Client: A methionine on one of the target's helices sits among several hydrophobic side chains of my nanobody. The target is a DUF448 domain-containing protein from Mollicutes, possibly just one domain of it: MKHTPLRTCLITREKLPKNQLLRIVKTKDQGVIFDSTGKMNGRGAYIKNDIKVIKKAKQKKLLSKHFETDVHASLYETLEAMCHDA

My starting nanobody is: QVQLVESGGGSVQAGGSLRLSCAASGTTLSSYLMGWFRQAPGKEREGVAALNPGRGSTYYADSVKGRFTVSLDNAKNTVYLQMNSLKPEDTALYYCAAVDLNAPGFYFGGPDSYWGQGTQVTVSA

Co-folded model of the target and the binder:
């Protein structure tokens, strides 16, 4: 049985297991991207894997504010596409 | 070498339907996150629909939900966008895009993403 460490959602401030979160990382060379491995080098942030939360982050440009740099709009669209929508 | 070729665009009157196709070569789409994007004149490109073939999950922008359907035909290695109840606001150049789900990091528009050249959809009132 695996116990996944908890991380805080940037948007909701909930502490959730990492497997309920999407990791975004600011890299040196590729900017701000979705980290599918959870292990990419760089400063990371976590967003709850919930379509309403991702849409809020997109609307208010919260990843750009957090990383203090422009975040490509298609990153949010990538997160929406990776979301487990029921 | 991955190549994506869109087809099926054209002109229709409002309320009409079109089916866009995105044929892939150089890879098998089953391991790719697939997306449809559009760009109208003077506007930023926006995501319309996406399909994760491994999970069978789909995403739709609010402006098209209920009217558009994305699907994959594995045998033909082709992604479709069925567009129903078309509105003049749907007028745009439509692009197919793919990113490798096995890459450690990715996003549509990143350096390792693949894009077609687009197919025009025009909806008259």

How do they meet?

Consultant: That methionine is the target's Met82. The nanobody's CDR3 lies between its helix and a strand carrying Ile33 and Phe34, while CDR2 reaches the loop holding His84. Numbering is sequential along each chain, without an antibody scheme. All structures and outcomes here are computed, and no experiment backs them.

Client: Each mutant alters the nanobody, and its parent is the best design so far. What about Arg55→Tyr in CDR2, where the arginine hydrogen-bonds to and lies against target His84?

Consultant: Predicted affinity increases, so this becomes the parent. Tyrosine keeps the packing on His84 without the hydrogen bond. A neutral, fairly rigid ring may suit the histidine better than a flexible, charged chain.

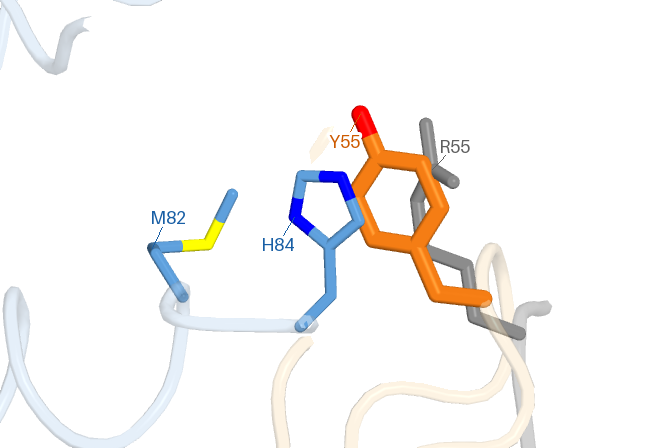
Arg55→Tyr near target Met82 and His84, with the old side chain gray, the new one orange and target residues blue. Here and below, any dashes link polar atoms that lie close in one sampled model; the text follows the consensus of the predictions, so the two can differ.

Client: And Gly105→Ala/Tyr107→Arg in CDR3? The glycine grazes target Ile33, Phe34, Ser36 and Met40, and the tyrosine rests on Ile33, His72, Leu75 and Thr78.

Consultant: Predicted binding is far weaker, and no reliable binding arrangement emerges. The methyl group could crowd the strand, or the charge could sit badly among hydrophobic neighbors. The pair leaves both possibilities open.

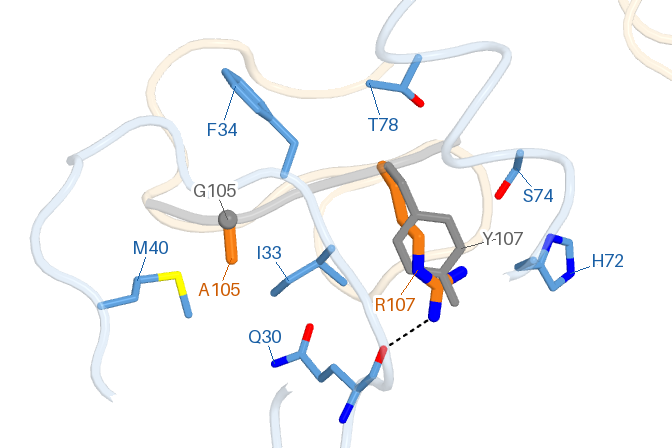
Gly105→Ala/Tyr107→Arg near target Ile33, Phe34, His72 and Thr78.

Client: What about Tyr55→Arg/Asn102→Gly? The tyrosine leans on target His84, while the CDR3 asparagine has no lasting contact.

Consultant: This mutant underperforms in silico. Arginine regains its hydrogen bond to His84, and Gly102 stays clear of the target. That fits the earlier preference for tyrosine, although glycine could also loosen the loop.

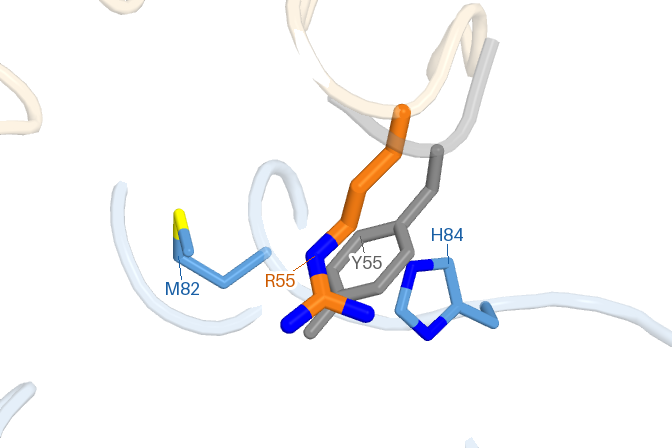
Tyr55→Arg beside target Met82 and His84.

Client: In CDR2, Ala50 sits against target Ala81, and Ser57 brushes Ala81, Cys83 and His84. How does Ala50→Val/Ser57→Thr fare?

Consultant: It is predicted to bind much more weakly. Valine still meets Ala81, threonine skims only Ala81 and Cys83, and the nanobody's Tyr55 gains contact with Met82. Branched side chains may fit poorly here, but the contacts don't explain so large a drop.

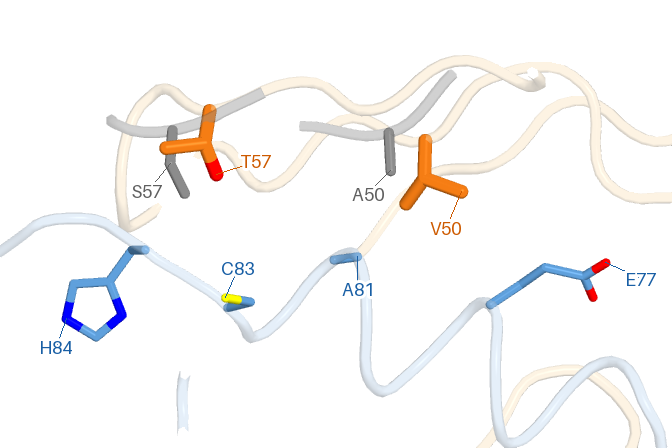
Ala50→Val/Ser57→Thr near target Glu77, Ala81, Cys83 and His84.

Client: Phe106 pairs its backbone with target Phe34 and nestles against Phe34, Ser36, Thr78 and Met82. What if it changes along with its neighbor on Ile33 and Leu75, as Phe106→Thr/Tyr107→Leu?

Consultant: The pair is predicted to be very harmful. Threonine keeps the backbone pairing and hydrogen-bonds to Ser36 but misses Met82. Leucine touches Ile33, Ser74 and Leu75, giving up His72 and Thr78. Elsewhere, salt bridges form from nanobody Arg45 and Lys65 to target Glu77 and Asp85, while hydrogen bonds from Gly47, Tyr59 and Pro104 are lost. The new polar contacts apparently cannot replace the aromatic packing.

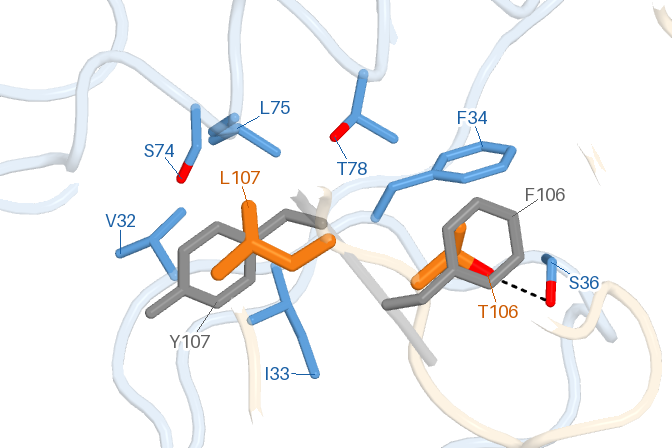
Phe106→Thr/Tyr107→Leu among target Ile33, Phe34, Ser36, Leu75 and Thr78.

Client: What about Leu33→Phe/Gly105→Ala? The CDR1 leucine covers target Ala81 and Met82, and the glycine lies close to the strand.

Consultant: Predicted affinity decreases sharply, and the model cannot place the nanobody with confidence. Both changes add bulk where room may be scarce, so either could be responsible.

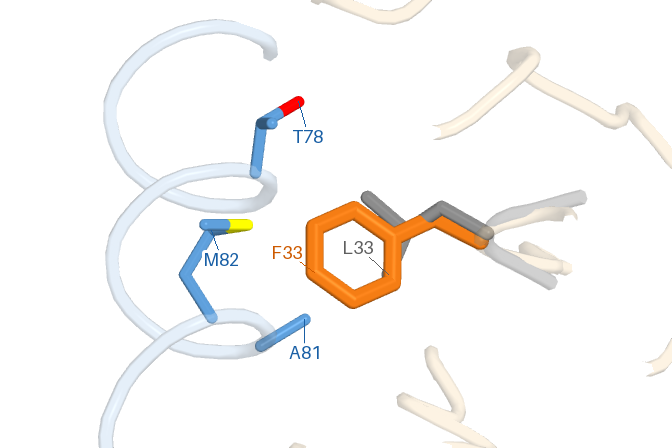
Leu33→Phe facing target Thr78, Ala81 and Met82.

Client: Tyr59 in CDR2 touches target Ile51 and Glu80, hydrogen-bonding to the latter, and Pro111 in CDR3 just reaches Gln30. What does Tyr59→His/Pro111→Gln do?

Consultant: It is predicted to be harmless, with no clear gain, so the parent stays. Histidine leaves Ile51, hydrogen-bonds to the backbone of Glu80 and Cys83, and rests against both and Ala81. Glutamine settles on Gln30, while nanobody Pro104 loses contact with Met40. The gains and losses may simply balance.

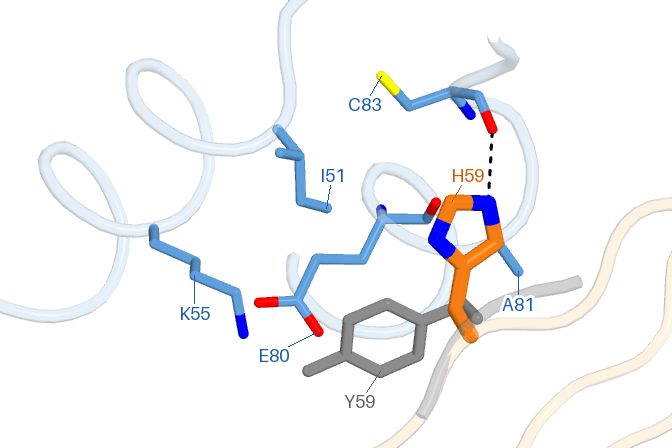
Tyr59→His near target Ile51, Glu80, Ala81 and Cys83.

Client: And Phe106→Tyr alone, on the ring between target Phe34 and Met82?

Consultant: Predicted binding is much weaker. The backbone pairing and the packing on Phe34, Ser36, Thr78 and Met82 all persist, so the contacts alone don't show why. The added hydroxyl is the only difference, and it may be buried without enough room or a hydrogen-bond partner.

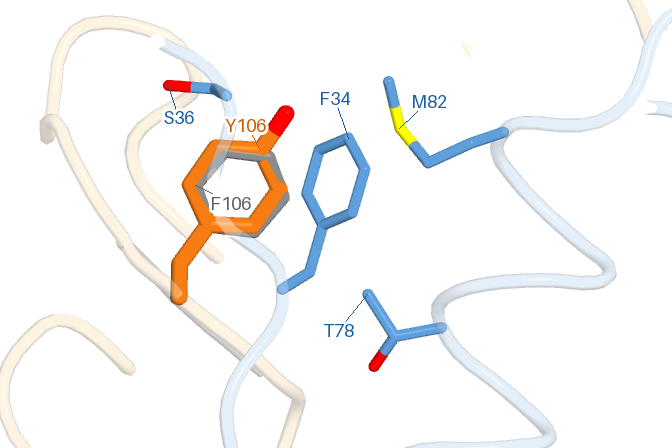
Phe106→Tyr among target Phe34, Ser36, Thr78 and Met82.

Client: Leu33 and CDR3's Leu101 both press on target Met82, with Leu33 also on Ala81. What about Leu33→Ser/Leu101→Ser?

Consultant: It underperforms badly in silico and yields no dependable complex. Small polar serines probably leave the methionine uncovered, though the two leucines' contributions can't be separated.

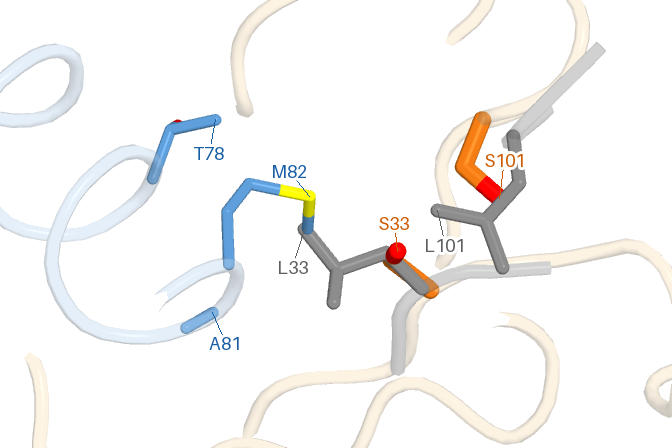
Leu33→Ser/Leu101→Ser opposite target Thr78, Ala81 and Met82.

Client: How about Tyr55→Phe/Ser57→Tyr? The tyrosine lies on target His84, which the serine only grazes.

Consultant: Predicted affinity decreases. Phe55 makes no persistent contact, while Tyr57 takes over the packing on His84 and hydrogen-bonds to it. The rings may compete for one histidine, or position 55 may miss its hydroxyl.

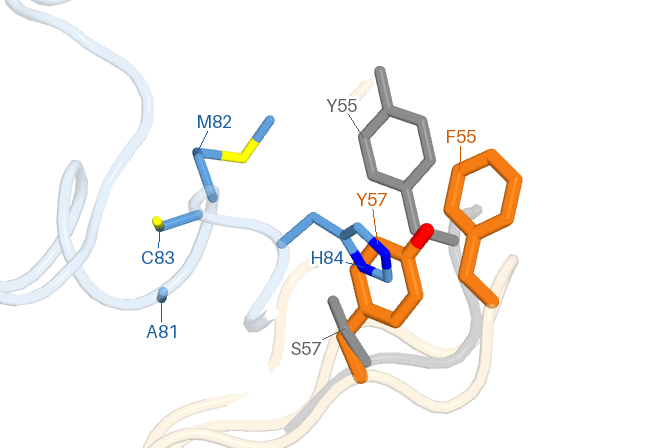
Tyr55→Phe/Ser57→Tyr near target Ala81, Met82, Cys83 and His84.

Client: Phe106→Trp/Tyr107→Phe changes the rings resting on target Phe34 and Met82, and on Ile33 and Leu75. What happens?

Consultant: The mutant is predicted to bind far more weakly, and its placement is uncertain. Tryptophan may be too large for a spot that already disfavors tyrosine, but the hydroxyl lost at 107 could also matter.

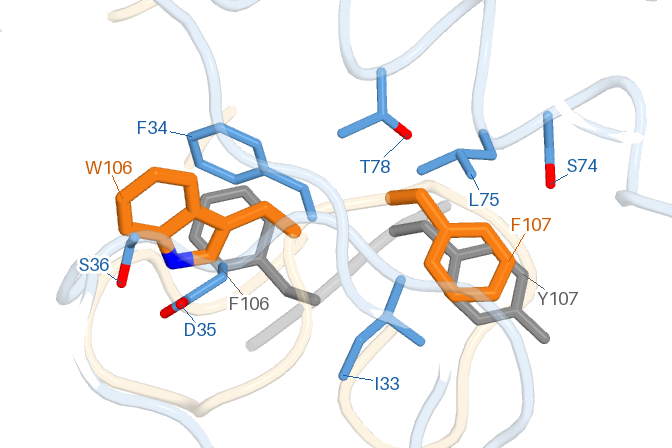
Phe106→Trp/Tyr107→Phe, overlaid on the parent's pose, near target Ile33, Phe34, Ser36, Leu75 and Thr78.

Client: And Gly105→Asn/Tyr107→Glu, replacing the glycine beside target Phe34 and the ring on Ile33 and Leu75?

Consultant: These changes are predicted to be severely harmful, leaving no trustworthy model of the complex. A carboxylate would be costly to bury against those hydrophobic residues, and asparagine may not fit where glycine does.

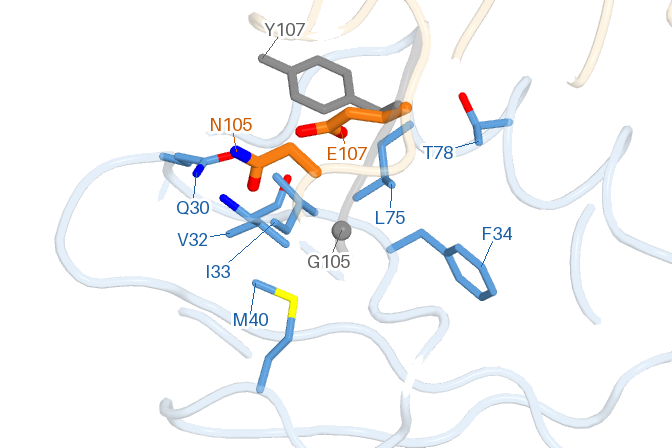
Gly105→Asn/Tyr107→Glu, overlaid on the parent's pose, near target Ile33, Phe34, Met40 and Leu75.

Client: Phe108 in CDR3 lies on target Thr78, and its backbone hydrogen-bonds to Ser74 and Thr78. What about Gly105→Ser/Phe108→Leu, which also alters the glycine by the strand?

Consultant: Predicted affinity decreases greatly, without a convincing docking position. Leucine may cover the helix less well. Every replacement of Gly105 so far ends this way, suggesting a need for its small size or backbone freedom, but each comes with another change.

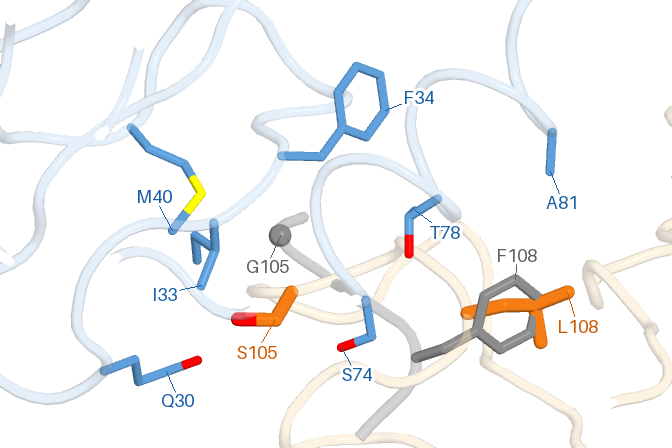
Gly105→Ser/Phe108→Leu, overlaid on the parent's pose, near target Phe34, Met40, Ser74 and Thr78.

Client: What about Tyr55→Trp/Tyr107→His? One tyrosine meets target His84, the other Ile33, His72, Leu75 and Thr78.

Consultant: Predicted binding is weaker. Both new rings keep those partners, and His107 adds a hydrogen bond to Ser74. The nanobody's backbone bond to Ser74 shifts from Phe108 to Gly109. The more polar histidine may suit Ile33 and Leu75 less well, though tryptophan could share the cost.

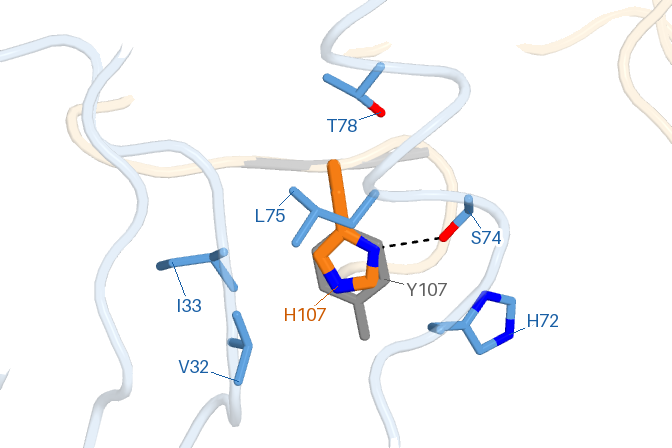
Tyr107→His near target Ile33, His72, Ser74, Leu75 and Thr78.

Client: And Tyr55→Ser/Phe106→Leu, changing the ring on target His84 and the one between Phe34 and Met82?

Consultant: In silico it underperforms by a wide margin, with no well-defined complex. Serine probably falls short of His84, and leucine may fill the space by Phe34 less completely than a flat ring.

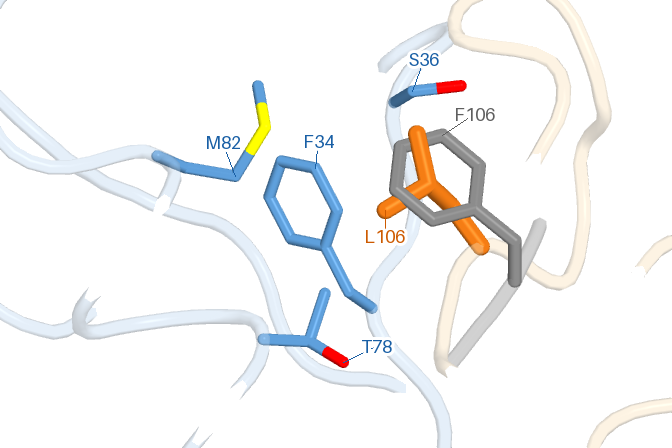
Phe106→Leu among target Phe34, Ser36, Thr78 and Met82.

Client: Asn52 in CDR2 lightly touches target Ala81 and Met82, and Gly109 in CDR3 skims Ser74. How does Asn52→Phe/Gly109→Tyr do?

Consultant: It is predicted to bind much more weakly. Phe52 lands on Met82 and His84, Tyr109 on His72, and nanobody Pro111 on Gln30. However, Pro104 leaves Met40, and Phe108 loses its backbone bond to Ser74. The extra bulk may disturb how CDR3 is seated.

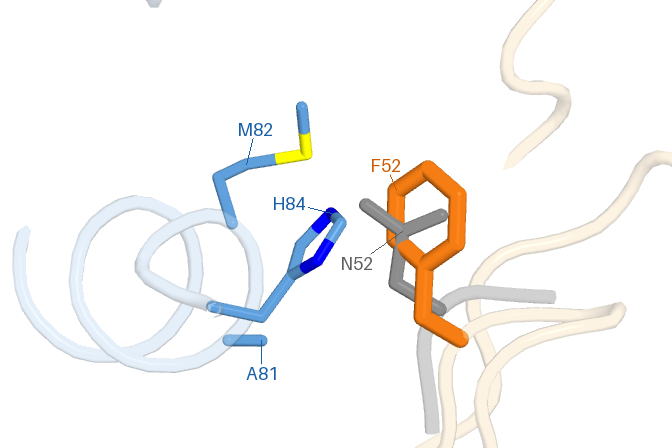
Asn52→Phe beside target Ala81, Met82 and His84.

Client: What about Ala103→Leu/Phe108→Trp in CDR3? The alanine's backbone hydrogen-bonds to target Ser36, and the phenylalanine sits on Thr78, with backbone bonds to Ser74 and Thr78.

Consultant: This mutant outperforms the parent in silico and replaces it. Leu103 keeps the Ser36 bond. Trp108 spreads across Glu77, Thr78 and Ala81, retaining the backbone bond to Thr78 but not to Ser74. Broader coverage of the helix is a plausible reason, although leucine may contribute too.

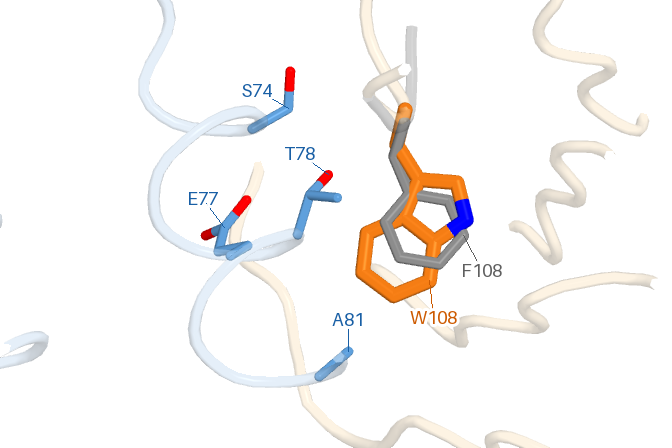
Phe108→Trp against target Ser74, Glu77, Thr78 and Ala81.

Client: And Tyr32→Ser/Ser113→Ala, in CDR1 and CDR3? Neither original residue stays in contact with the target.

Consultant: The pair is predicted to be helpful and is kept. Neither new residue engages the target either, but nanobody Tyr107 gains packing on Ser74 while Trp108 loses Ala81. The loops may settle differently, though the contacts offer no clear explanation.

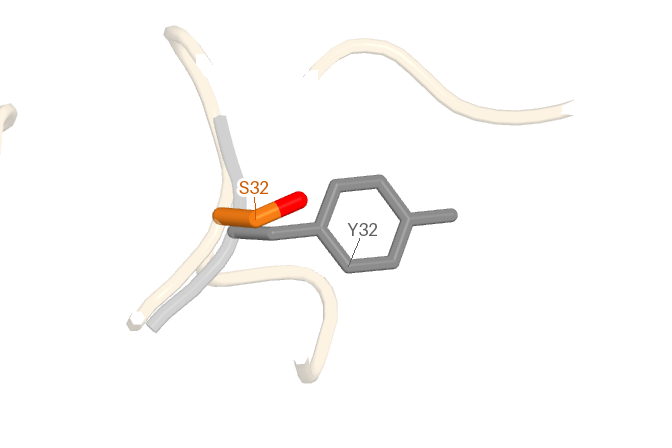
Tyr32→Ser, with no target residue close enough to draw.

Client: Which design is best overall?

Consultant: That one, carrying Tyr32→Ser/Arg55→Tyr/Ala103→Leu/Phe108→Trp/Ser113→Ala. It has a confidently modelled interface and is predicted to bind far more tightly than the starting nanobody. Its sequence is: QVQLVESGGGSVQAGGSLRLSCAASGTTLSSSLMGWFRQAPGKEREGVAALNPGYGSTYYADSVKGRFTVSLDNAKNTVYLQMNSLKPEDTALYYCAAVDLNLPGFYWGGPDAYWGQGTQVTVSA

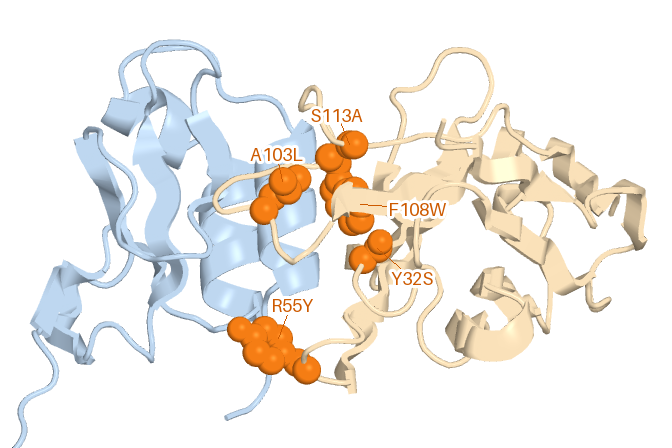
The whole final complex, with the target pale blue, the nanobody pale orange and side chains that differ from the start as orange spheres.

Client: So what does this target want from a binder?

Consultant: The predictions favor an aromatic CDR3 core between the target's strand and helix. That means phenylalanine at 106 against Phe34 and Met82, tyrosine at 107 on Ile33 and Leu75, and a broad ring at 108, tryptophan in the best design, over Glu77 and Thr78. Backbone hydrogen bonds to target Phe34, Ser36, Ser74 and Thr78 hold this loop in place.

Around that core, they favor the nanobody's Leu33 and Leu101 over Met82, a small Ala50 facing Ala81, and Tyr55 on His84. Its framework adds Phe37 and Gly47 at target Glu77, and a salt bridge from Asp62 to target Lys55. Position 59 appears to accept tyrosine or histidine beside Glu80.

They argue most directly against even an added hydroxyl at 106. Judging from paired changes, they also disfavor replacing Gly105, putting a charge at 107, making both leucines polar, or adding bulk at 50, 52 and 109. Extra hydrogen bonds or salt bridges are not expected to make up for disturbing the hydrophobic core.